Student: What surface of the target does the binder cover?

Tutor: A mostly helical face of an Hpt domain-containing protein from Eisenbacteria bacterium. The structures and binding outcomes are all computer predictions, not measurements.

Student: The target sequence is: MDQSNTLIDHSHLEDVSGGDREFEAELMQEFVGSTPRLISDLAQAIVVGDVKRVEISSHTIKGSCRSLGAVLMADPCFQIEKAAREGSLENAPELLQQVQQQFDALCHYIERTWNVKAA

The binder, a nanobody numbered sequentially rather than by an antibody scheme, starts as: EVQLVESGGGLVQAGESLRLSCAASGSVEDIYFVGWYRQPPGKQREGVAAILWNGIKNYAESVKGRFAISKANAKNTVYLQMNSLRPEDTAVYYCKVLFDDGAYWGQGTQVTVSS

In silico complex, binder last:
């Protein structure tokens, strides 16, 4: 199967990191370590129907993804954010499942590629 | 449209301090990432310090304990406080911000540390 999922856009990541591999590893470690709580916060906001909190939480996760070039994970975060800004959480639970799936795949890739400890 | 203006570079002696500033002009709403990078003479650009999407700060190992990044949200300005400077800190320093519509780099400011 094609991994063109470019789970991480390396050209973008290099632009952000300046090509410093050690700095990249620190970014990846922070992403892997902090994102579970952010996803849990988003999930809770979706469950309680707090539209504003969903918008804010999904925006934060999207930003972390874009910082690393994690385009495939950023997309469903953006869709949740956009819909929440318009007042709708109708598709948020399904999109959250996509966020979680992409995060899991990304964690495996990050652990192998930057030798980062998973939580 | 965003423009970044760095300032605060110059020539200093080893052991001295400098404070770099990076001011964003125009309307700035969603900054996901703010970073300082440097390019030493004849070397590739490398990361120095960053404020991440959740407010946590990261530093390159070579500058930990000596450099501090900070942000003044009201002024849309990022600072890099550089203490205990060494000749190997000599480089052109750049700031970078990542907004919803893309990444922007400053023009660079020279820091030269003489022994």
């Amino acid at each position: 199967m094609d991994q063109s999922n470019t789970l991480i856009d390396h050209s973008h990541l290099e632009d952000v990191s300046g090509g410093d591999r050690e700095f990249e590893a620190e970014l990846m470690q922070e992403f892997v370590g902090s994102t579970p709580r952010l996803i849990s916060d988003l999930a809770q906001a979706i469950v309680v129907g707090d539209v504003k909190r969903v918008e804010i939480s999904s925006h934060t996760i999207k930003g972390s993804c874009r910082s690393l070039g994690a385009v495939l994970m950023a997309d469903p975060c953006f869709q949740i954010e956009k819909a929440a800004r318009e007042g709708s959480l109708e598709n948020a639970p399904e999109l959250l499942q996509q966020v979680q799936q992409q995060f899991d795949a990304l964690c495996h890739y990050i652990e192998r590629t930057w030798n980062v400890k998973a939580a | 449209e965003v423009q970044l203006v760095e300032s605060g570079g110059g020539l200093v002696q080893a052991g001295e301090s400098l404070r770099l500033s990076c001011a964003a002009s125009g309307s700035v709403e969603d900054i996901y990432f703010v970073g300082w990078y440097r390019q030493p003479p004849g070397k590739q650009r490398e990361g120095v310090a960053a404020i991440l999407w959740n407010g946590i700060k990261n530093y390159a190992e070579s500058v930990k304990g000596r450099f501090a990044i900070s942000k003044a949200n009201a002024k849309n300005t990022v600072y890099l406080q550089m203490n205990s400077l060494r000749p190997e800190d000599t480089a052109v320093y750049y700031c970078k911000v990542l907004f919803d519509d893309g990444a922007y780099w400053g023009q660079g400011t020279q820091v030269t540390v003489s022994s």

What does p.Ala103Leu in CDR3 do?

Tutor: Predicted affinity is about unchanged, so the starting design remains the baseline, the best design so far. Neither version docks with confidence, so there are no reliable contacts to compare.

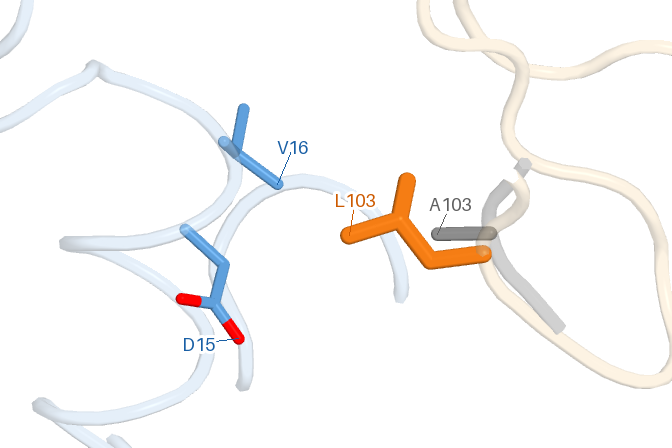
Binder substitution p.Ala103Leu, with the old side chain gray, the new one orange, and target Asp15 and Val16 blue. Here and below, any dashes link polar atoms that lie close in one sampled model; the text follows the consensus of the predictions, so the two can differ.

Student: And p.Trp53Leu in CDR2?

Tutor: Predicted affinity falls, and Trp53 stays. A broad aromatic ring becomes a smaller aliphatic group, but without a dependable pose the cause is unclear.

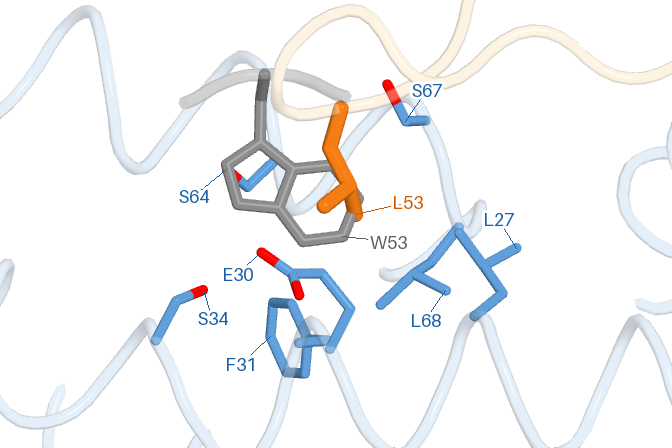
p.Trp53Leu, with target residues including Leu27, Phe31 and Ser64.

Student: What about p.Tyr32Thr + p.Leu98Trp?

Tutor: That is a predicted loss. It removes a ring from CDR1 and adds one to CDR3, but the binder's placement remains uncertain, and neither substitution can be blamed alone.

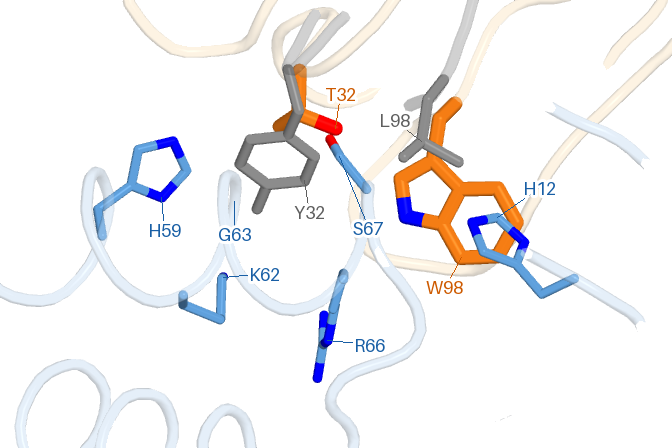
p.Tyr32Thr + p.Leu98Trp, with target residues including His12, Arg66 and Ser67.

Student: How does p.Trp53Ser + p.Asn54Tyr fare?

Tutor: Predicted affinity is lower, so the baseline stands. In effect, the aromatic group moves one place along CDR2, with no trustworthy contacts to explain the result.

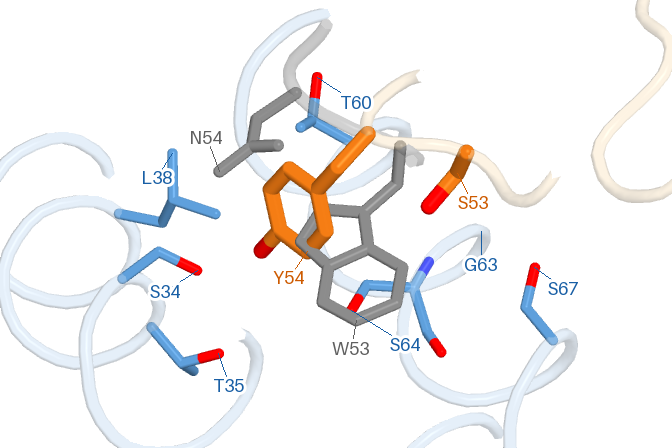
p.Trp53Ser + p.Asn54Tyr, with target residues including Ser34, Leu38 and Thr60.

Student: What comes of p.Asn54Ser + p.Asn58Ala?

Tutor: A large predicted gain, making this the baseline. The binder now adopts a well-defined pose: its Ser54 hydrogen-bonds to target Ser64, and its Ala58 rests against target Glu26 and Leu27. Smaller side chains may let CDR2 approach the helices more closely, though their separate contributions are unknown.

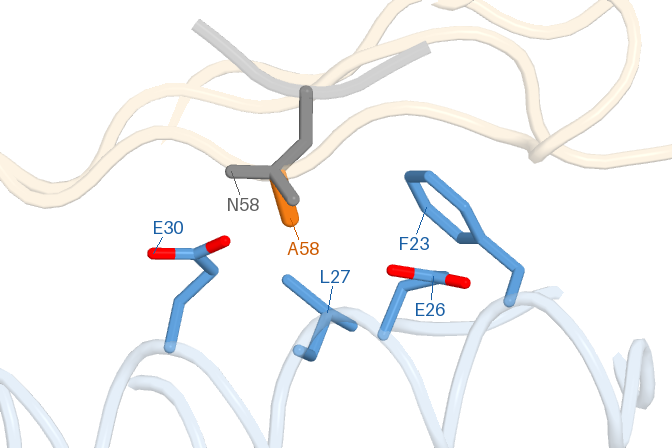
p.Asn58Ala, with target Phe23, Glu26, Leu27 and Glu30.

Student: From there, p.Phe33Trp + p.Asp101Gln?

Tutor: Predicted affinity falls sharply. In the baseline, CDR1's Phe33 lies against target Val16 and Ser67, while CDR3's Asp101 has no steady partner. The variant cannot be placed reliably. Tryptophan may be too bulky here, but this step does not isolate it.

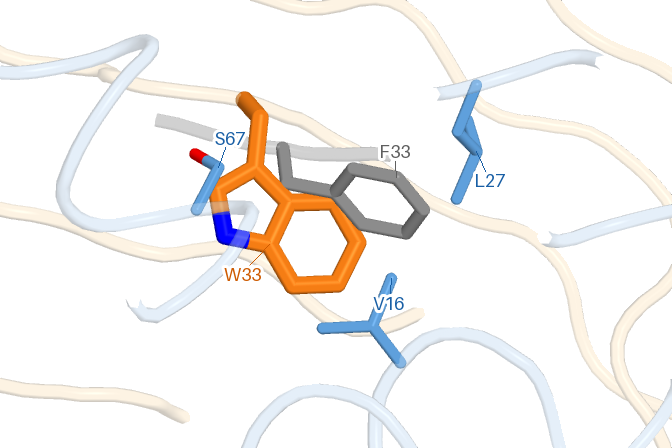
p.Phe33Trp, with target Val16, Leu27 and Ser67.

Student: And p.Tyr32Asp + p.Ile56Ser?

Tutor: The pair is predicted to be harmful. Binder Tyr32 covers target Gly63, Arg66 and Ser67, with a backbone hydrogen bond to Ser67; aspartate only grazes Gly63 and Ser67. Binder Ile56 meets target Glu30, Phe31 and Ser34; serine just brushes Glu30. Binder Leu52 also loses its packing, although Trp53 gains target Gly63. The shorter side chains probably bury too little surface.

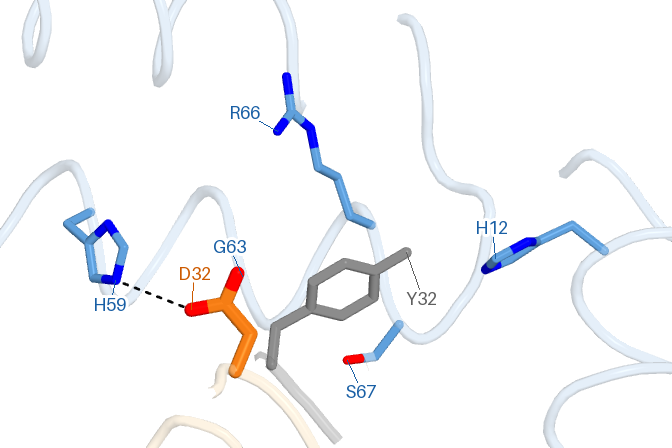
p.Tyr32Asp, with target residues including Gly63, Arg66 and Ser67.

Student: What does p.Ala50Leu + p.Leu52Lys do in CDR2?

Tutor: Predicted affinity is far lower. Baseline Ala50 sits against target Phe23, and Leu52 against target Ser64 and Ser67, whereas the variant has no convincing pose. Crowding at position 50 or burying a charge at 52 could be responsible.

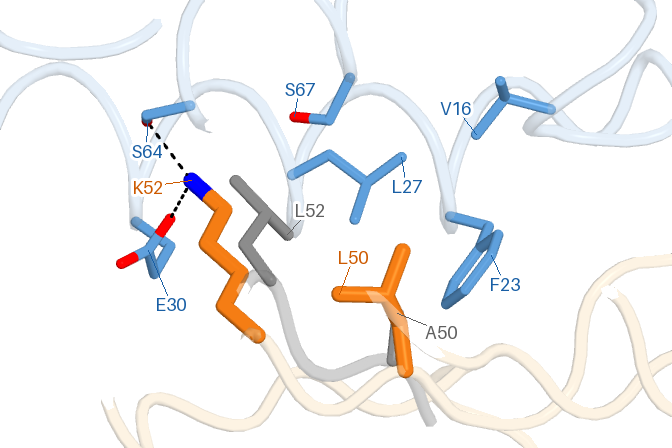
p.Ala50Leu + p.Leu52Lys, with target residues including Phe23, Ser64 and Ser67.

Student: How about p.Leu52His + p.Ser54Asn?

Tutor: Another large predicted loss, with uncertain docking. Both original residues contact target Ser64, through packing and a hydrogen bond respectively. A polar ring and the restored asparagine may fit that patch poorly.

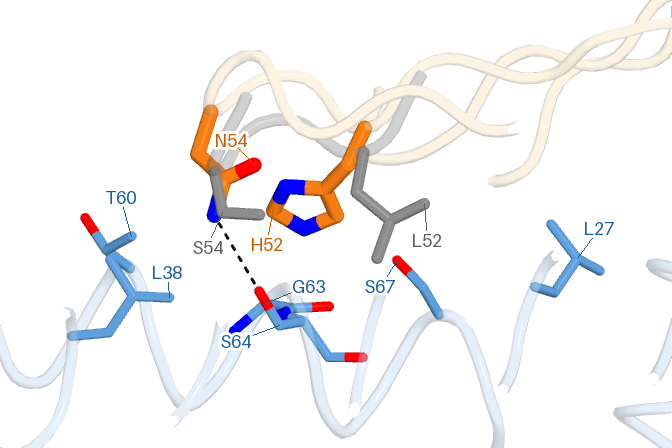
p.Leu52His + p.Ser54Asn, with target residues including Leu38, Ser64 and Ser67.

Student: And p.Lys57Ser + p.Leu98Pro?

Tutor: Predicted affinity falls. Either residue at binder position 57 scarcely reaches target Glu30. Binder Leu98 skims target His12, Val16 and Ser67, while proline presses against Val16. These contacts do not explain the loss, though proline might distort CDR3.

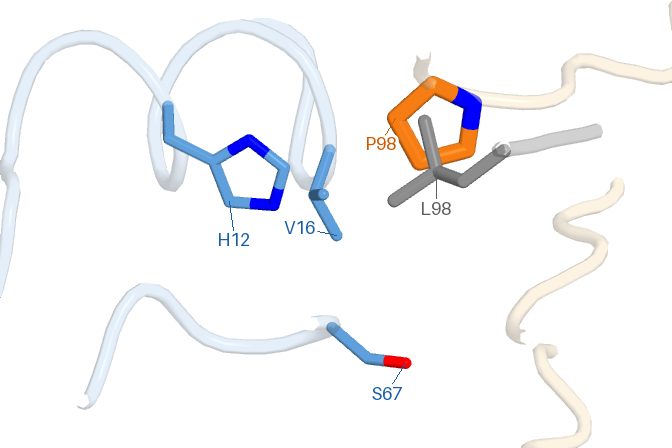
p.Leu98Pro, with target His12, Val16 and Ser67.

Student: What happens with p.Leu52Trp?

Tutor: Predicted affinity rises, and Trp52 joins the baseline. Where leucine meets target Ser64 and Ser67, tryptophan spans Leu27, Glu30 and Ser64 and hydrogen-bonds to Ser67. Binder Phe33 gains packing with target Leu27, and binder Leu98 with target Ser67. The broad ring and its NH donor apparently outweigh two losses: binder Ser54's bond to target Ser64, and binder Ile56's packing against target Glu30.

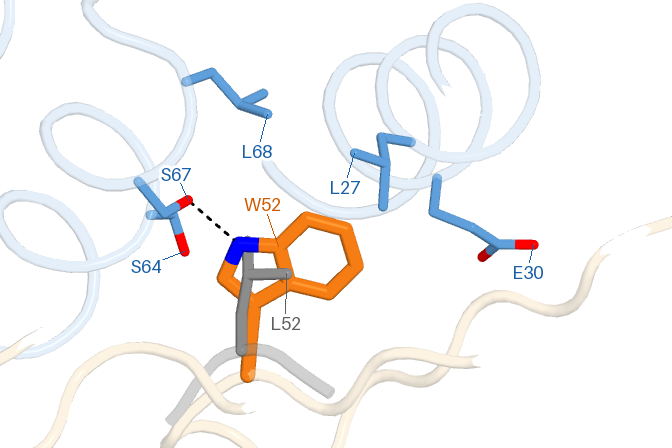
p.Leu52Trp, with target residues including Leu27, Glu30, Ser64 and Ser67.

Student: What about p.Tyr59Glu in CDR2?

Tutor: It is predicted to be harmful, so tyrosine stays. The ring lightly touches target Phe23 and Glu26, while glutamate keeps only the faint Glu26 contact. Repulsion between the two acids is a plausible cause.

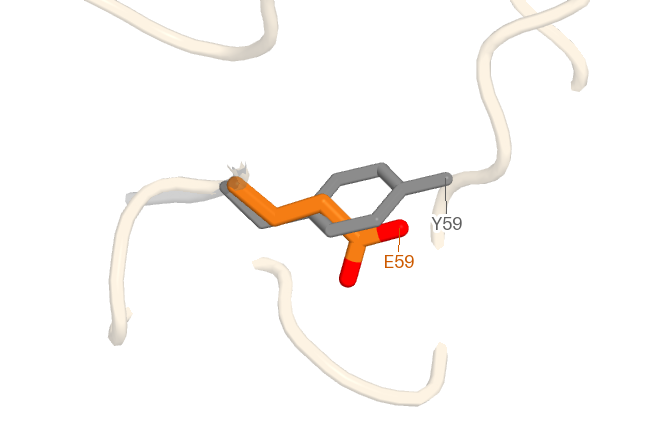
p.Tyr59Glu, with no target residue near enough to be drawn.

Student: And p.Tyr32Leu + p.Asp100Gln?

Tutor: Predicted affinity drops steeply. In this baseline, Tyr32 hydrogen-bonds to target Lys62 and lies across Lys62, Gly63 and Arg66; leucine hardly reaches Gly63. CDR3's Asp100 forms salt bridges with target Lys62 and Arg66, which neutral glutamine merely brushes. Framework Tyr37 also loses target Val16. New packing by binder Trp52, Ala58 and Leu98 apparently cannot compensate.

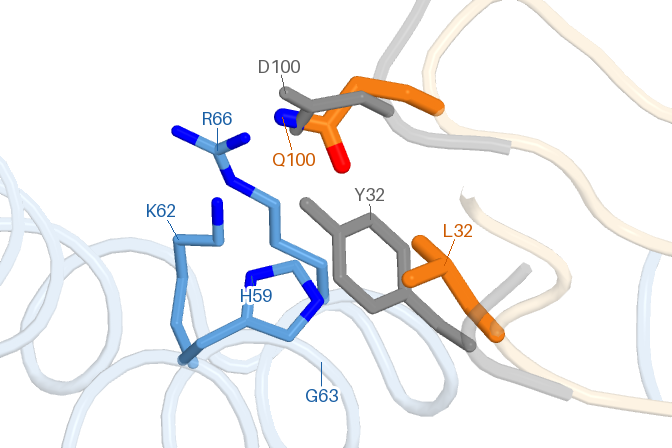
p.Tyr32Leu + p.Asp100Gln, with target His59, Lys62, Gly63 and Arg66.

Student: How does p.Tyr32Arg + p.Ala50Glu turn out?

Tutor: As a large predicted loss, without a credible pose. Judging from the baseline, arginine would bring positive charge beside target Lys62 and Arg66, and glutamate would put an acid near the hydrophobic Phe23 and Leu27. Either could be costly.

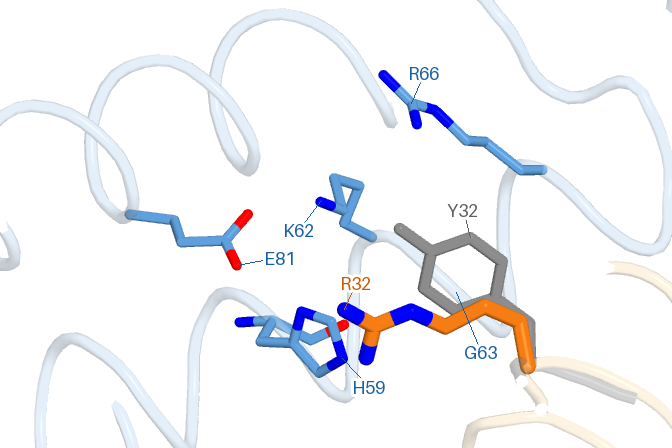
p.Tyr32Arg laid onto the baseline's pose, with target residues including Lys62, Gly63 and Arg66.

Student: What does p.Ile56Asn do?

Tutor: Predicted affinity is higher, and the substitution is kept. Isoleucine rests on target Ser34; asparagine contacts both Glu30 and Ser34 and hydrogen-bonds to the latter. An amide seems to suit this polar patch, even though binder Asp100 loses its salt bridge to target Lys62.

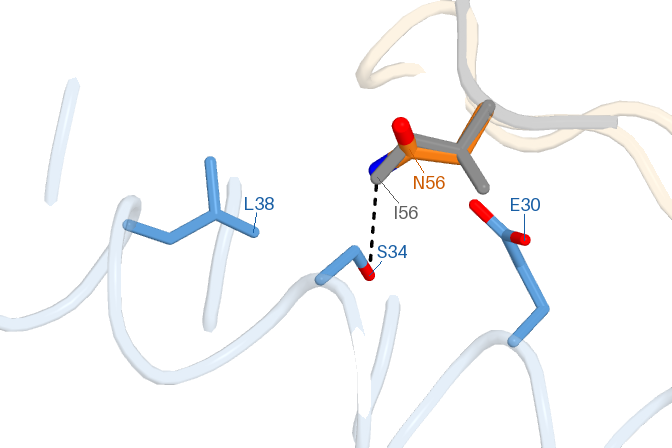
p.Ile56Asn, with target Glu30, Ser34 and Leu38.

Student: And p.Trp53Leu + p.Asp101Gly?

Tutor: Together they are predicted to be helpful, and both enter the baseline. Before and after, binder position 53 only grazes target His59 and Thr60, and position 101 has no lasting contact. The benefit may be indirect: binder Asn56 gains a hydrogen bond to target Glu30, and Asp100 recovers its bridge to target Lys62. Since p.Trp53Leu alone is a predicted loss in the starting design, either its context matters or the glycine compensates.

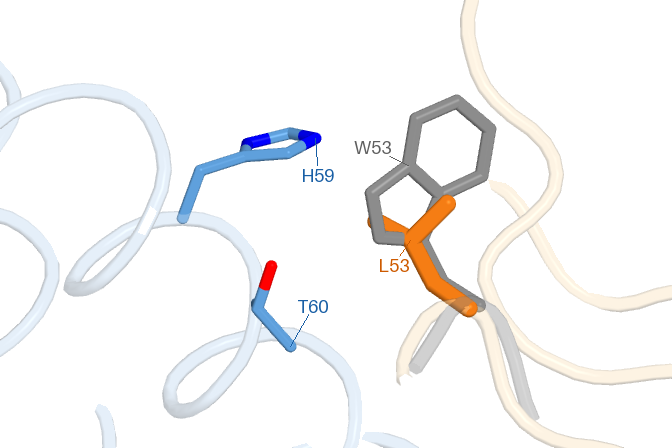
p.Trp53Leu, with target His59 and Thr60.

Student: What about p.Tyr32Phe?

Tutor: It is predicted to be harmless but no real improvement, so Tyr32 stays. Both rings cover target Gly63, Arg66 and Ser67, suggesting that the ring matters more than the hydroxyl. Binder Asn56 loses its bond to target Glu30 at no evident cost.

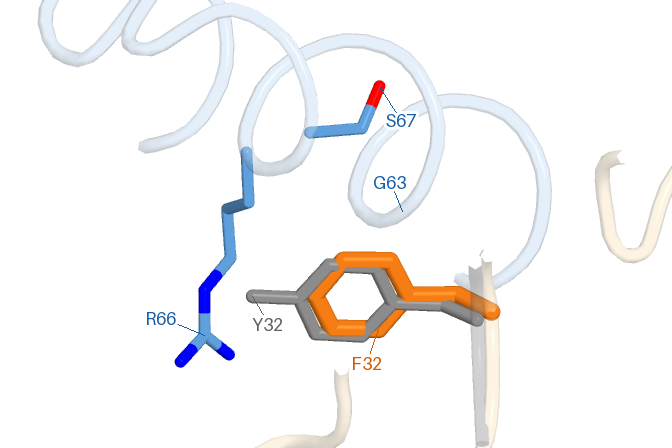
p.Tyr32Phe, with target Gly63, Arg66 and Ser67.

Student: Which design is best overall?

Tutor: The one carrying p.Leu52Trp + p.Trp53Leu + p.Asn54Ser + p.Ile56Asn + p.Asn58Ala + p.Asp101Gly. Its predicted affinity is far higher than at the start, and its interface is confidently modelled.

Its sequence is: EVQLVESGGGLVQAGESLRLSCAASGSVEDIYFVGWYRQPPGKQREGVAAIWLSGNKAYAESVKGRFAISKANAKNTVYLQMNSLRPEDTAVYYCKVLFDGGAYWGQGTQVTVSS

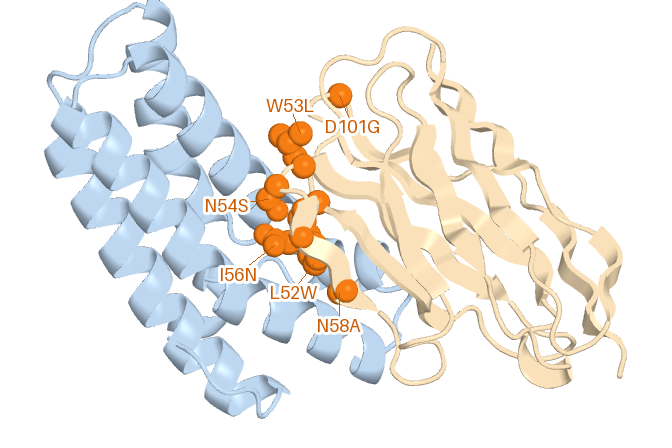
The final complex, with the target pale blue, the binder pale orange and side chains that differ from the start as orange spheres.

Student: So what does this target want from a binder?

Tutor: In CDR2, the predictions favor tryptophan at 52, reaching target Leu27 and Ser67, and a hydrogen-bonding amide at 56, beside target Glu30 and Ser34. They also favor small residues at 54 and 58, though that gain belongs to the pair.

In CDR1, they favor an aromatic ring at 32 over target Gly63, Arg66 and Ser67, with Phe33 retained against target Val16 and Leu27. Framework Tyr37 adds packing and a hydrogen bond to the backbone of target Val16. Complementary charges complete the modelled interface: binder Asp100 with target Lys62 and Arg66, binder Lys96 with target Asp15, and binder Lys64 with target Glu26.

The predictions argue against glutamate at binder position 59. From paired substitutions, and so less certainly, they also discourage losing the ring at 32 or the acid at 100, enlarging 33 or 50, and placing lysine or histidine at 52 or proline at 98.